# A minibinder against the CRISPR-associated protein Cas6/Cmx6

The target is the type I-MYXAN CRISPR-associated protein Cas6/Cmx6 from Pseudomonadota.

Target sequence: MSWQESPSQKTSLDVSGLVDLVFKISGQALPIDHAYALFDALARPLPWIQHDKWVGIHHVHIAESGNGWIRPDDNGFLQLPGRARLVVRLHQDTLESARLLCGDHIAVNDQIIEIGPARVRPLNPLNTVFARHIVADKDIQDETKFLQWVNGQLKSLGITPTKLLCGKTRLIHTPTRTLRTRSLMIADLKPGESLSIQQFGLGVGRKLGCGLFLPHRGIDAVYDSTPA

Starting binder sequence: SEEIEEEIEEFKEEMEKSSNFEELLEAAKSFKERLDKIVDENDDDDDEIDDIYVEIAEMMVNRVESYDLNEEELKEFHISYAEFFLN

This is the structural model for those sequences.
């Protein structure tokens, strides 16, 4: 029996130790739809992430240019922005193992990404959170049905949100299936609820960047200024 | 830095010229691209840059109040901002 079993068992039982590890990265480009390729690339140097249920791999955020560039279709590549970051949500007990990526490189669909220094980012329990992708496997094309499903999921976590907003359907492709996702904003969370949803996530696909919430700083003033 | 302060002032001017939230978002996207180039060249502190984005978000929220948006427009603003700016 190995010492490794104790840390793994401990992290799977204790979501309170979850943090974000934020790596600086550099490279030329990434595919627009890179979630699976990124997971596959990270699993080579860090094979344990495949089995740690709490590991979440955020998408590298690649946004369209504000100057009106026409981006390629879903099969294309976008240039890596100057502040590109690789963000991995994981238990603090695994930080040293994950920091082995620092100074190394990975290949994401043959795009070489250099991995620089990392910093630990605690989960911030702000009253508004945002997830870029929430998987809705069922045929939930309608915004109202999606939000009803979300409310049921949040209720099962003991969360009673007052405001939900969602975006349009976006696709994530894997070798075996295509995931249908919507972005989701949850507002008016109590600090404990905010921390809980960031820790537990929502739905499936955590290793593909799904169900991972980021705290949304700077939103409170709008909600304060729009009384009903 | 002095370059960053100049970019913030340019954004404020662009924000005041904006007459709807789509124009406001485009001004903010342009600011972010200019700021990211400065940061990339200088390898500046992430915490300082994140604080600037919070300051910009607060300015944008205050500006959007003057547009008298309905609920659907306000939803579109919040989703578009989050999709573009959050990391």
């Amino acid at each position: 029996m190995s010492w490794q079993e104790s840390p793994s068992q401990k992290t799977s039982l204790d979501v309170s130790g979850l943090v974000d590890l934020v790596f600086k990265i550099s490279g030329q480009a990434l595919p627009i739809d890179h979630a699976y390729a990124l997971f596959d690339a990270l699993a080579r140097p860090l094979p344990w992430i495949q089995h740690d249920k709490w590991v979440g791999i955020h998408h590298v955020h690649i946004a369209e240019s504000g100057n009106g560039w026409i981006r390629p279709d879903d099969n294309g590549f976008l240039q890596l922005p100057g502040r590109a970051r690789l963000v991995v949500r994981l238990h603090q007990d695994t930080l040293e193992s994950a920091r082995l990526l620092c100074g190394d490189h990975i290949a994401v669909n043959d795009q070489i990404i250099e991995i620089g220094p990392a910093r630990v980012r605690p989960l911030n329990p702000l009253n508004t959170v945002f997830a870029r992708h929430i998987v809705a496997d069922k045929d939930i094309q309608d915004e109202t049905k999606f939000l009803q499903w979300v409310n049921g999921q949040l209720k099962s976590l003991g969360i009673t949100p007052t405001k939900l907003l969602c975006g349009k359907t976006r696709l994530i492709h894997t070798p075996t299936r295509t995931l249908r996702t919507r972005s989701l904003m949850i507002a008016d969370l109590k600090p404990g609820e905010s921390l809980s949803i960031q820790q537990f996530g929502l739905g499936v696909g955590r290793k593909l960047g799904c169900g991972l919430f980021l705290p949304h700083r700077g939103i409170d003033a709008v909600y304060d200024s729009t009384p009903a | 830095s002095e370059e960053i302060e100049e970019e913030i002032e340019e954004f404020k001017e662009e924000m005041e010229k904006s007459s709807n939230f789509e124009e406001l978002l485009e001004a903010a996207k342009s600011f972010k691209e200019r700021l990211d180039k400065i940061v990339d060249e200088n390898d500046d502190d992430d915490d300082e840059i994140d604080d600037i984005y919070v300051e910009i978000a607060e300015m944008m929220v205050n500006r959007v109040e003057s547009y008298d948006l309905n609920e659907e427009e306000l939803k579109e603003f919040h989703i578009s901002y989050a999709e573009f700016f959050l990391n």

All structures and binding changes here are computed predictions, and none has been measured.

## Helices 2 and 3

We begin with the binder mutations Glu26Asp and Glu33Lys, which leave predicted affinity about the same. Both lie in helix 2, where Glu26 grazes target Gly66 and Glu33 hydrogen-bonds to target Ser65. Neither replacement keeps a steady contact, so these interactions seem dispensable. The starting design remains the parent.

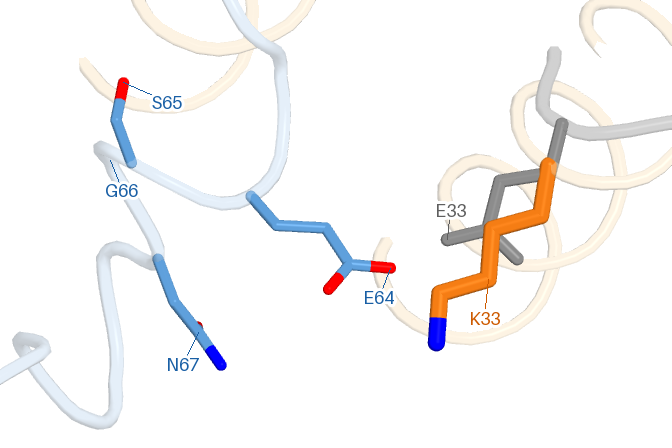
Glu33Lys near target Ser65 and Gly66, with the old side chain gray, the new one orange and target residues blue. Here and below, any dashes link polar atoms that lie close in one sampled model; a bond that most other predictions lack is treated as absent in the text.

Next come Asp36Tyr in helix 2 and Val61Arg in helix 3, and predicted affinity holds steady. Tyrosine lies against target Arg83, as the aspartate did. Arginine trades the valine's contact with target Val222 for a brush with Ala221, and binder Asp50 loses its salt bridge to target Arg83. We keep the parent.

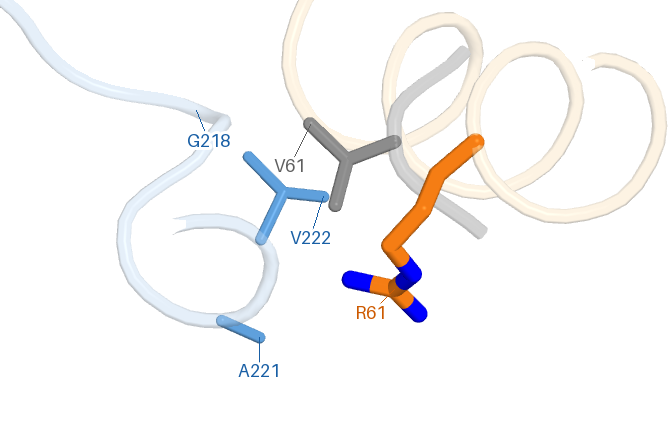
Val61Arg beside target Gly218, Ala221 and Val222.

With Tyr53Lys and Glu65Asp, both in helix 3, predicted affinity decreases. Position 65 has no steady target contact either way, while position 53 loses its light touch on target Arg83. Binder Asp50 and Asp51 also lose their salt bridges to target Arg83 and Arg217. A lysine may be unwelcome near these arginines, though its effect is not isolated. The pair is dropped.

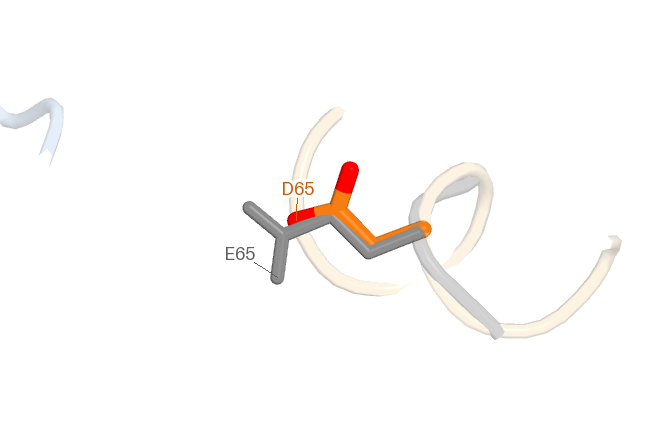
Glu65Asp, with the old binder laid onto the new pose and no target residue close enough to draw.

## The arginine-rich surface and its edge

Asp46Asn in helix 3 and Glu83Arg in helix 4 bring a large decrease in predicted affinity. In the parent, Asp46 forms salt bridges with target Arg83, Arg85 and Arg119, while Glu83 pairs with target Arg170 and hydrogen-bonds to Ser183. The variant cannot be placed reliably on the target and is discarded. Neutralizing one acid and reversing the other's charge plausibly replaces attraction with repulsion.

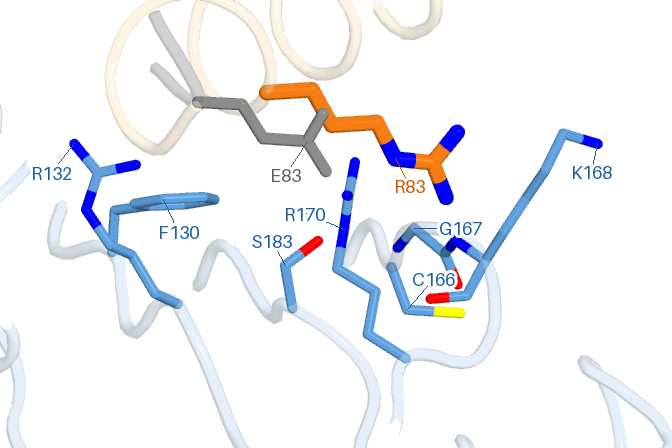
Glu83Arg near target Phe130, Arg132 and Arg170, with the variant laid onto the parent's pose.

Back in helix 2, Glu22Lys and Lys29Tyr make little difference to predicted affinity. Position 22 stays clear of the target. Lys29 skims target Gly66, and tyrosine only extends that glancing contact along the loop to Glu64 and Ser65. Helix 4 gains some contacts and loses others, and the parent stays.

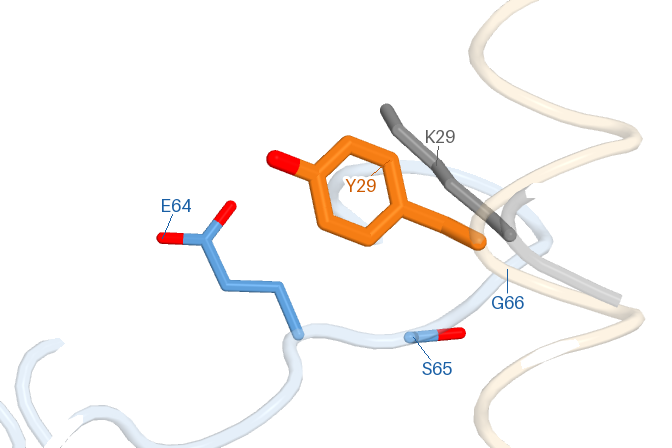
Lys29Tyr beside target Glu64, Ser65 and Gly66.

When we combine Val39Ile in helix 2 with Glu83Lys, predicted affinity decreases sharply. No trustworthy binding arrangement emerges, and we set the pair aside. Val39 only grazes target Arg83, and isoleucine is a modest change. The likelier cause is the lysine, which again brings positive charge to where the binder's glutamate paired with target Arg170.

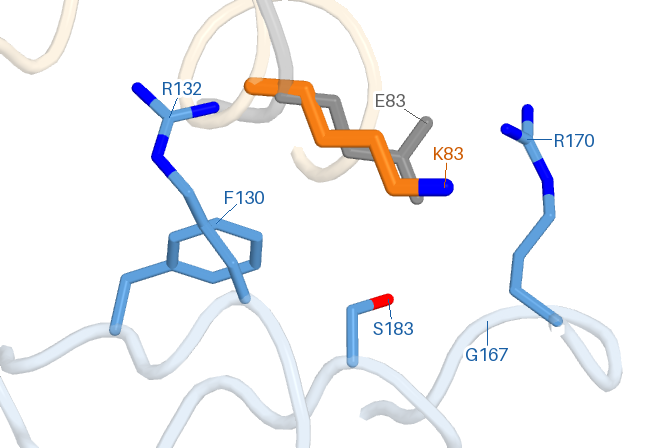
Glu83Lys near target Phe130, Arg132 and Arg170.

## Helix 4 and the flanking helices

Tyr53Phe in helix 3 and Ile79Leu in helix 4 increase predicted affinity. Phenylalanine lacks the hydroxyl but still brushes target Arg83, and leucine rests on target Leu165 and Cys166, as isoleucine did. These contacts do not explain the gain. Leucine generally suits a helix better than isoleucine, which may help, but we cannot divide the credit. This variant becomes the parent.

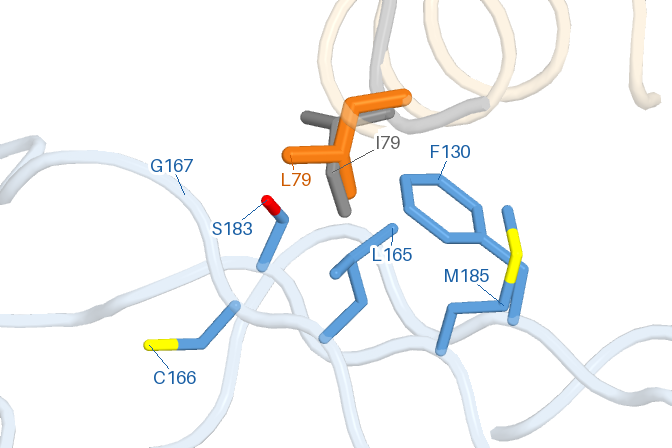
Ile79Leu beside target Leu165, Cys166 and Met185.

Predicted affinity is essentially unchanged by Glu14Asp in helix 1 and Asp68Asn in a loop. Neither position has a steady target contact before or after, so neither the shorter side chain nor the lost charge has an obvious partner to affect. We carry neither forward.

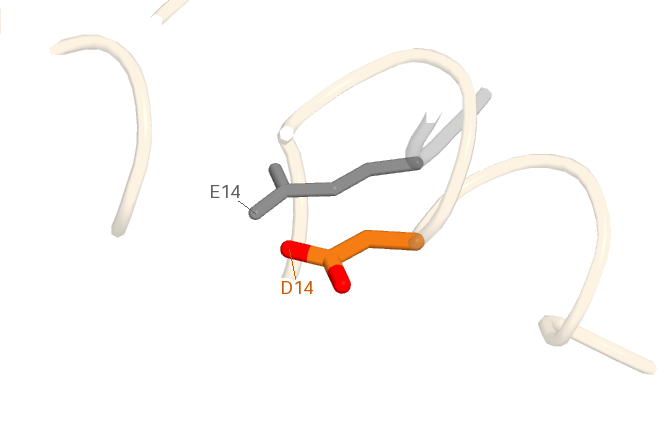
Glu14Asp, with no target residue close enough to draw.

Now we pair Lys29Tyr with Asp36Asn in helix 2, and predicted affinity decreases. The binder shifts, and the tyrosine reaches target His61, where the lysine had no steady partner. In this parent, Asp36 forms a salt bridge with target Arg83, and neutral asparagine keeps only the packing. Since Lys29Tyr was tolerated earlier, the lost bridge is a plausible cause. The parent is retained.

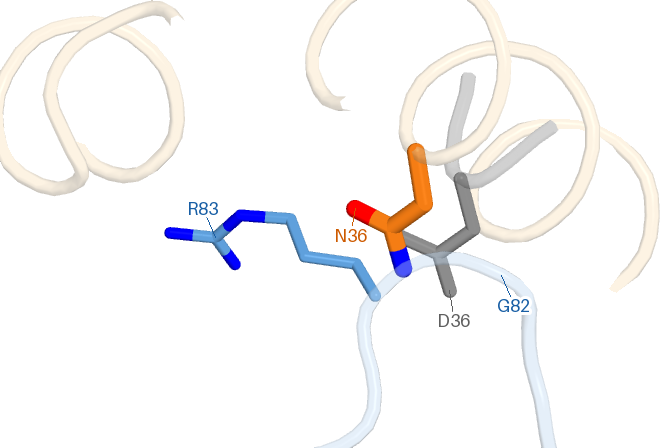
Asp36Asn beside target Gly82 and Arg83.

For Ala57Leu in helix 3 with His78Leu in helix 4, predicted affinity increases. Leu57 sits against target Gly218, as alanine did, but offers more nonpolar surface. His78 touched target Met185, Ile219, Val222 and Tyr223, whereas leucine settles against Leu165 and Met185. This hydrophobic patch may prefer leucine to a polar ring, although either mutation could drive the gain. Both enter the new parent.

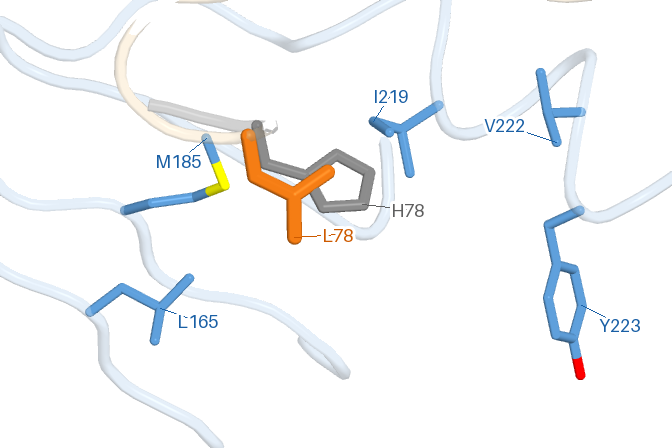
His78Leu among target Leu165, Met185, Ile219, Val222 and Tyr223.

## The binder's C-terminal end

Lys32Ile in helix 2 and Leu86His in the terminal loop produce a large decrease in predicted affinity. Isoleucine makes a faint new contact with target Arg83. Histidine keeps the leucine's packing against target Phe130 and His216, reaches Leu214 and adds a hydrogen bond to His216.

So why the drop? Burying a polar ring here may cost more than the bond repays. Salt bridges also vanish between binder Asp46 and target Arg83, and between binder Glu83 and target Arg132. The cause remains uncertain, and the pair is dropped.

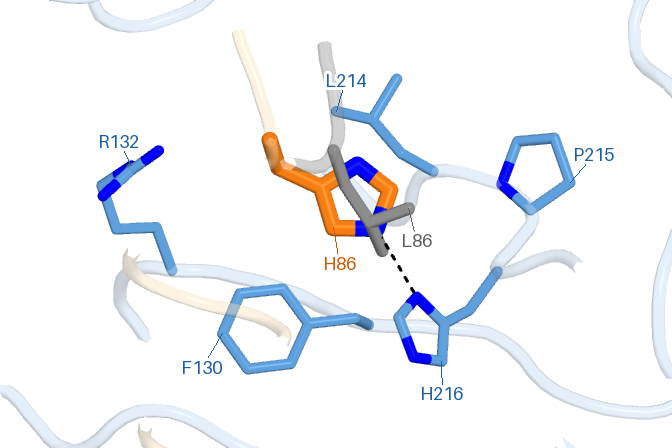
Leu86His beside target Phe130, Leu214 and His216.

With Leu57Met in helix 3 and Glu83Trp in helix 4, predicted affinity stays level. Methionine reaches beyond target Gly218 to Ile219 and Val222. Tryptophan gives up the salt bridges to target Arg132 and Arg170, but lies against both residues and against Phe130, His133 and Ser183. Packing may compensate, suggesting that the trouble with lysine and arginine was their positive charge. We keep the parent.

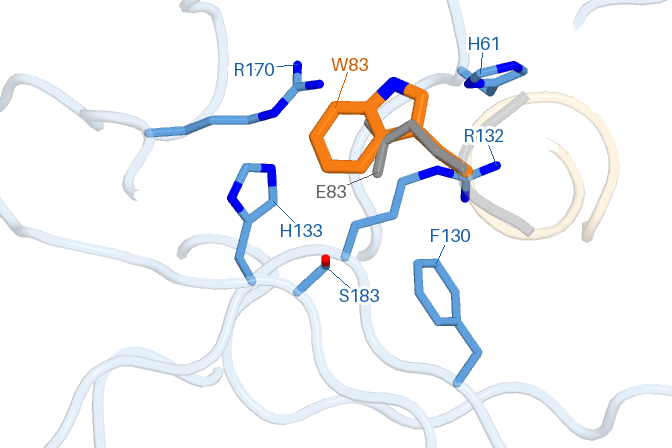
Glu83Trp among target Phe130, Arg132, His133, Arg170 and Ser183.

Phe84Asn and Phe85Glu, at the end of helix 4, have no clear effect on predicted affinity. Asparagine preserves the backbone hydrogen bond to target His61 but loses the packing on Ala63. Where Phe85 grazed target Arg132, glutamate hydrogen-bonds to His59 and His61. Binder Lys75, meanwhile, loses its salt bridge to target Glu143. Gains and losses may cancel, and the parent stands.

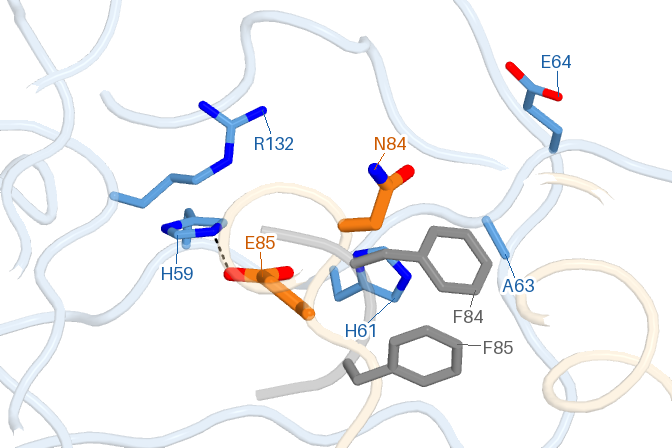
Phe84Asn and Phe85Glu near target His59, His61, Ala63 and Arg132.

## Around target Arg83 and Arg217

Under Asp36Glu in helix 2 and Asp50Asn in helix 3, predicted affinity decreases steeply. Glutamate still touches target Arg83 but loses the salt bridge, so reach may matter as well as charge. Position 50 only skims target Arg217 before and after, though it sheds a negative charge. Farther away, binder Leu86 loses its backbone hydrogen bond to target Arg132 and its packing on His216. The local changes do not fully explain so large a drop. Neither mutation is kept.

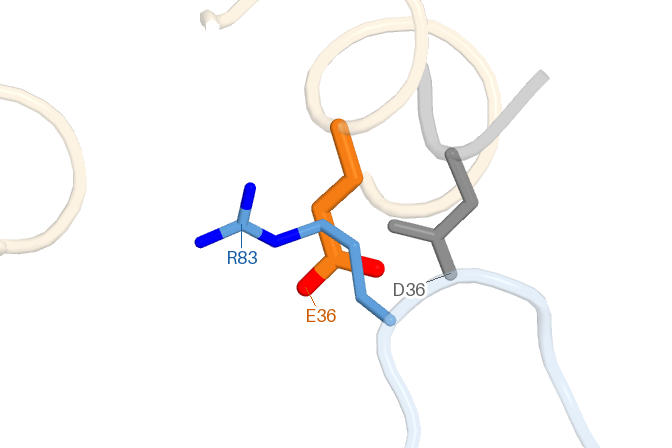
Asp36Glu beside target Arg83.

Asp51Asn in helix 3 and Asn87Gln at the C terminus leave predicted affinity much as it was. The salt bridge from position 51 to target Arg217 becomes a hydrogen bond, which may be an adequate substitute. Glutamine keeps the backbone hydrogen bond to target Arg121 and adds packing against His61. The parent is unchanged.

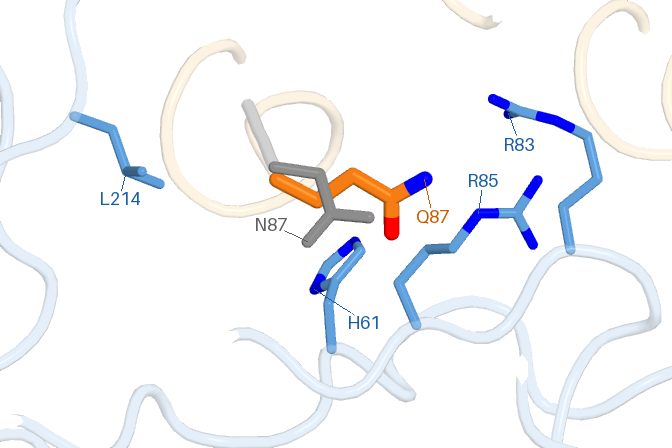
Asn87Gln near target His61, Arg83, Arg85 and Leu214.

## What the target wants

The best design carries Tyr53Phe, Ala57Leu, His78Leu and Ile79Leu. Together they give a large increase in predicted affinity over the start, with a confidently modelled interface.

Final binder sequence: SEEIEEEIEEFKEEMEKSSNFEELLEAAKSFKERLDKIVDENDDDDDEIDDIFVEILEMMVNRVESYDLNEEELKEFLLSYAEFFLN

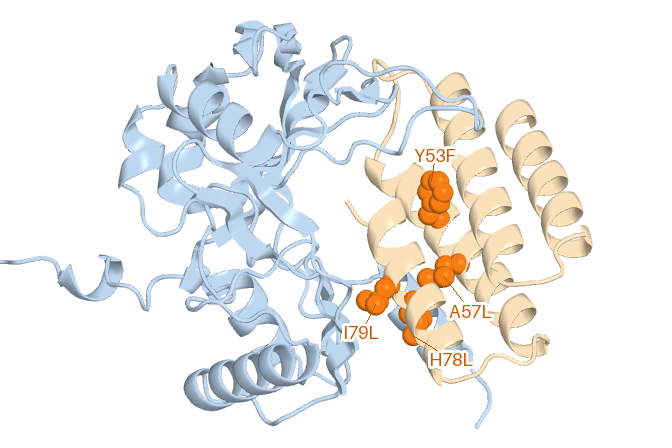
The final complex, with the target pale blue, the binder pale orange and side chains that differ from the start as orange spheres.

The predictions favor acidic side chains facing the target's arginines. Binder Asp46 pairs with target Arg83, Arg85 and Arg119, and binder Asp36 with Arg83. Tyrosine passes at 36 in a parent lacking that bridge, but variants with asparagine or glutamate fare worse once it is present. Binder position 51 accepts aspartate or asparagine against target Arg217. Position 83 accepts glutamate or tryptophan against target Arg132 and Arg170.

They also favor nonpolar packing, with binder Leu78 and Leu79 against the target's Leu165 patch, and leucine or methionine at 57 over target Gly218. Binder Phe53 belongs to the favored set, and Leu86 is best kept against target Phe130 and His216.

Above all, the predictions argue against positive charge at binder position 83. They also caution against lysine at 53, histidine at 86 and neutralizing Asp46 or Asp50, though each of these is tested only alongside another mutation.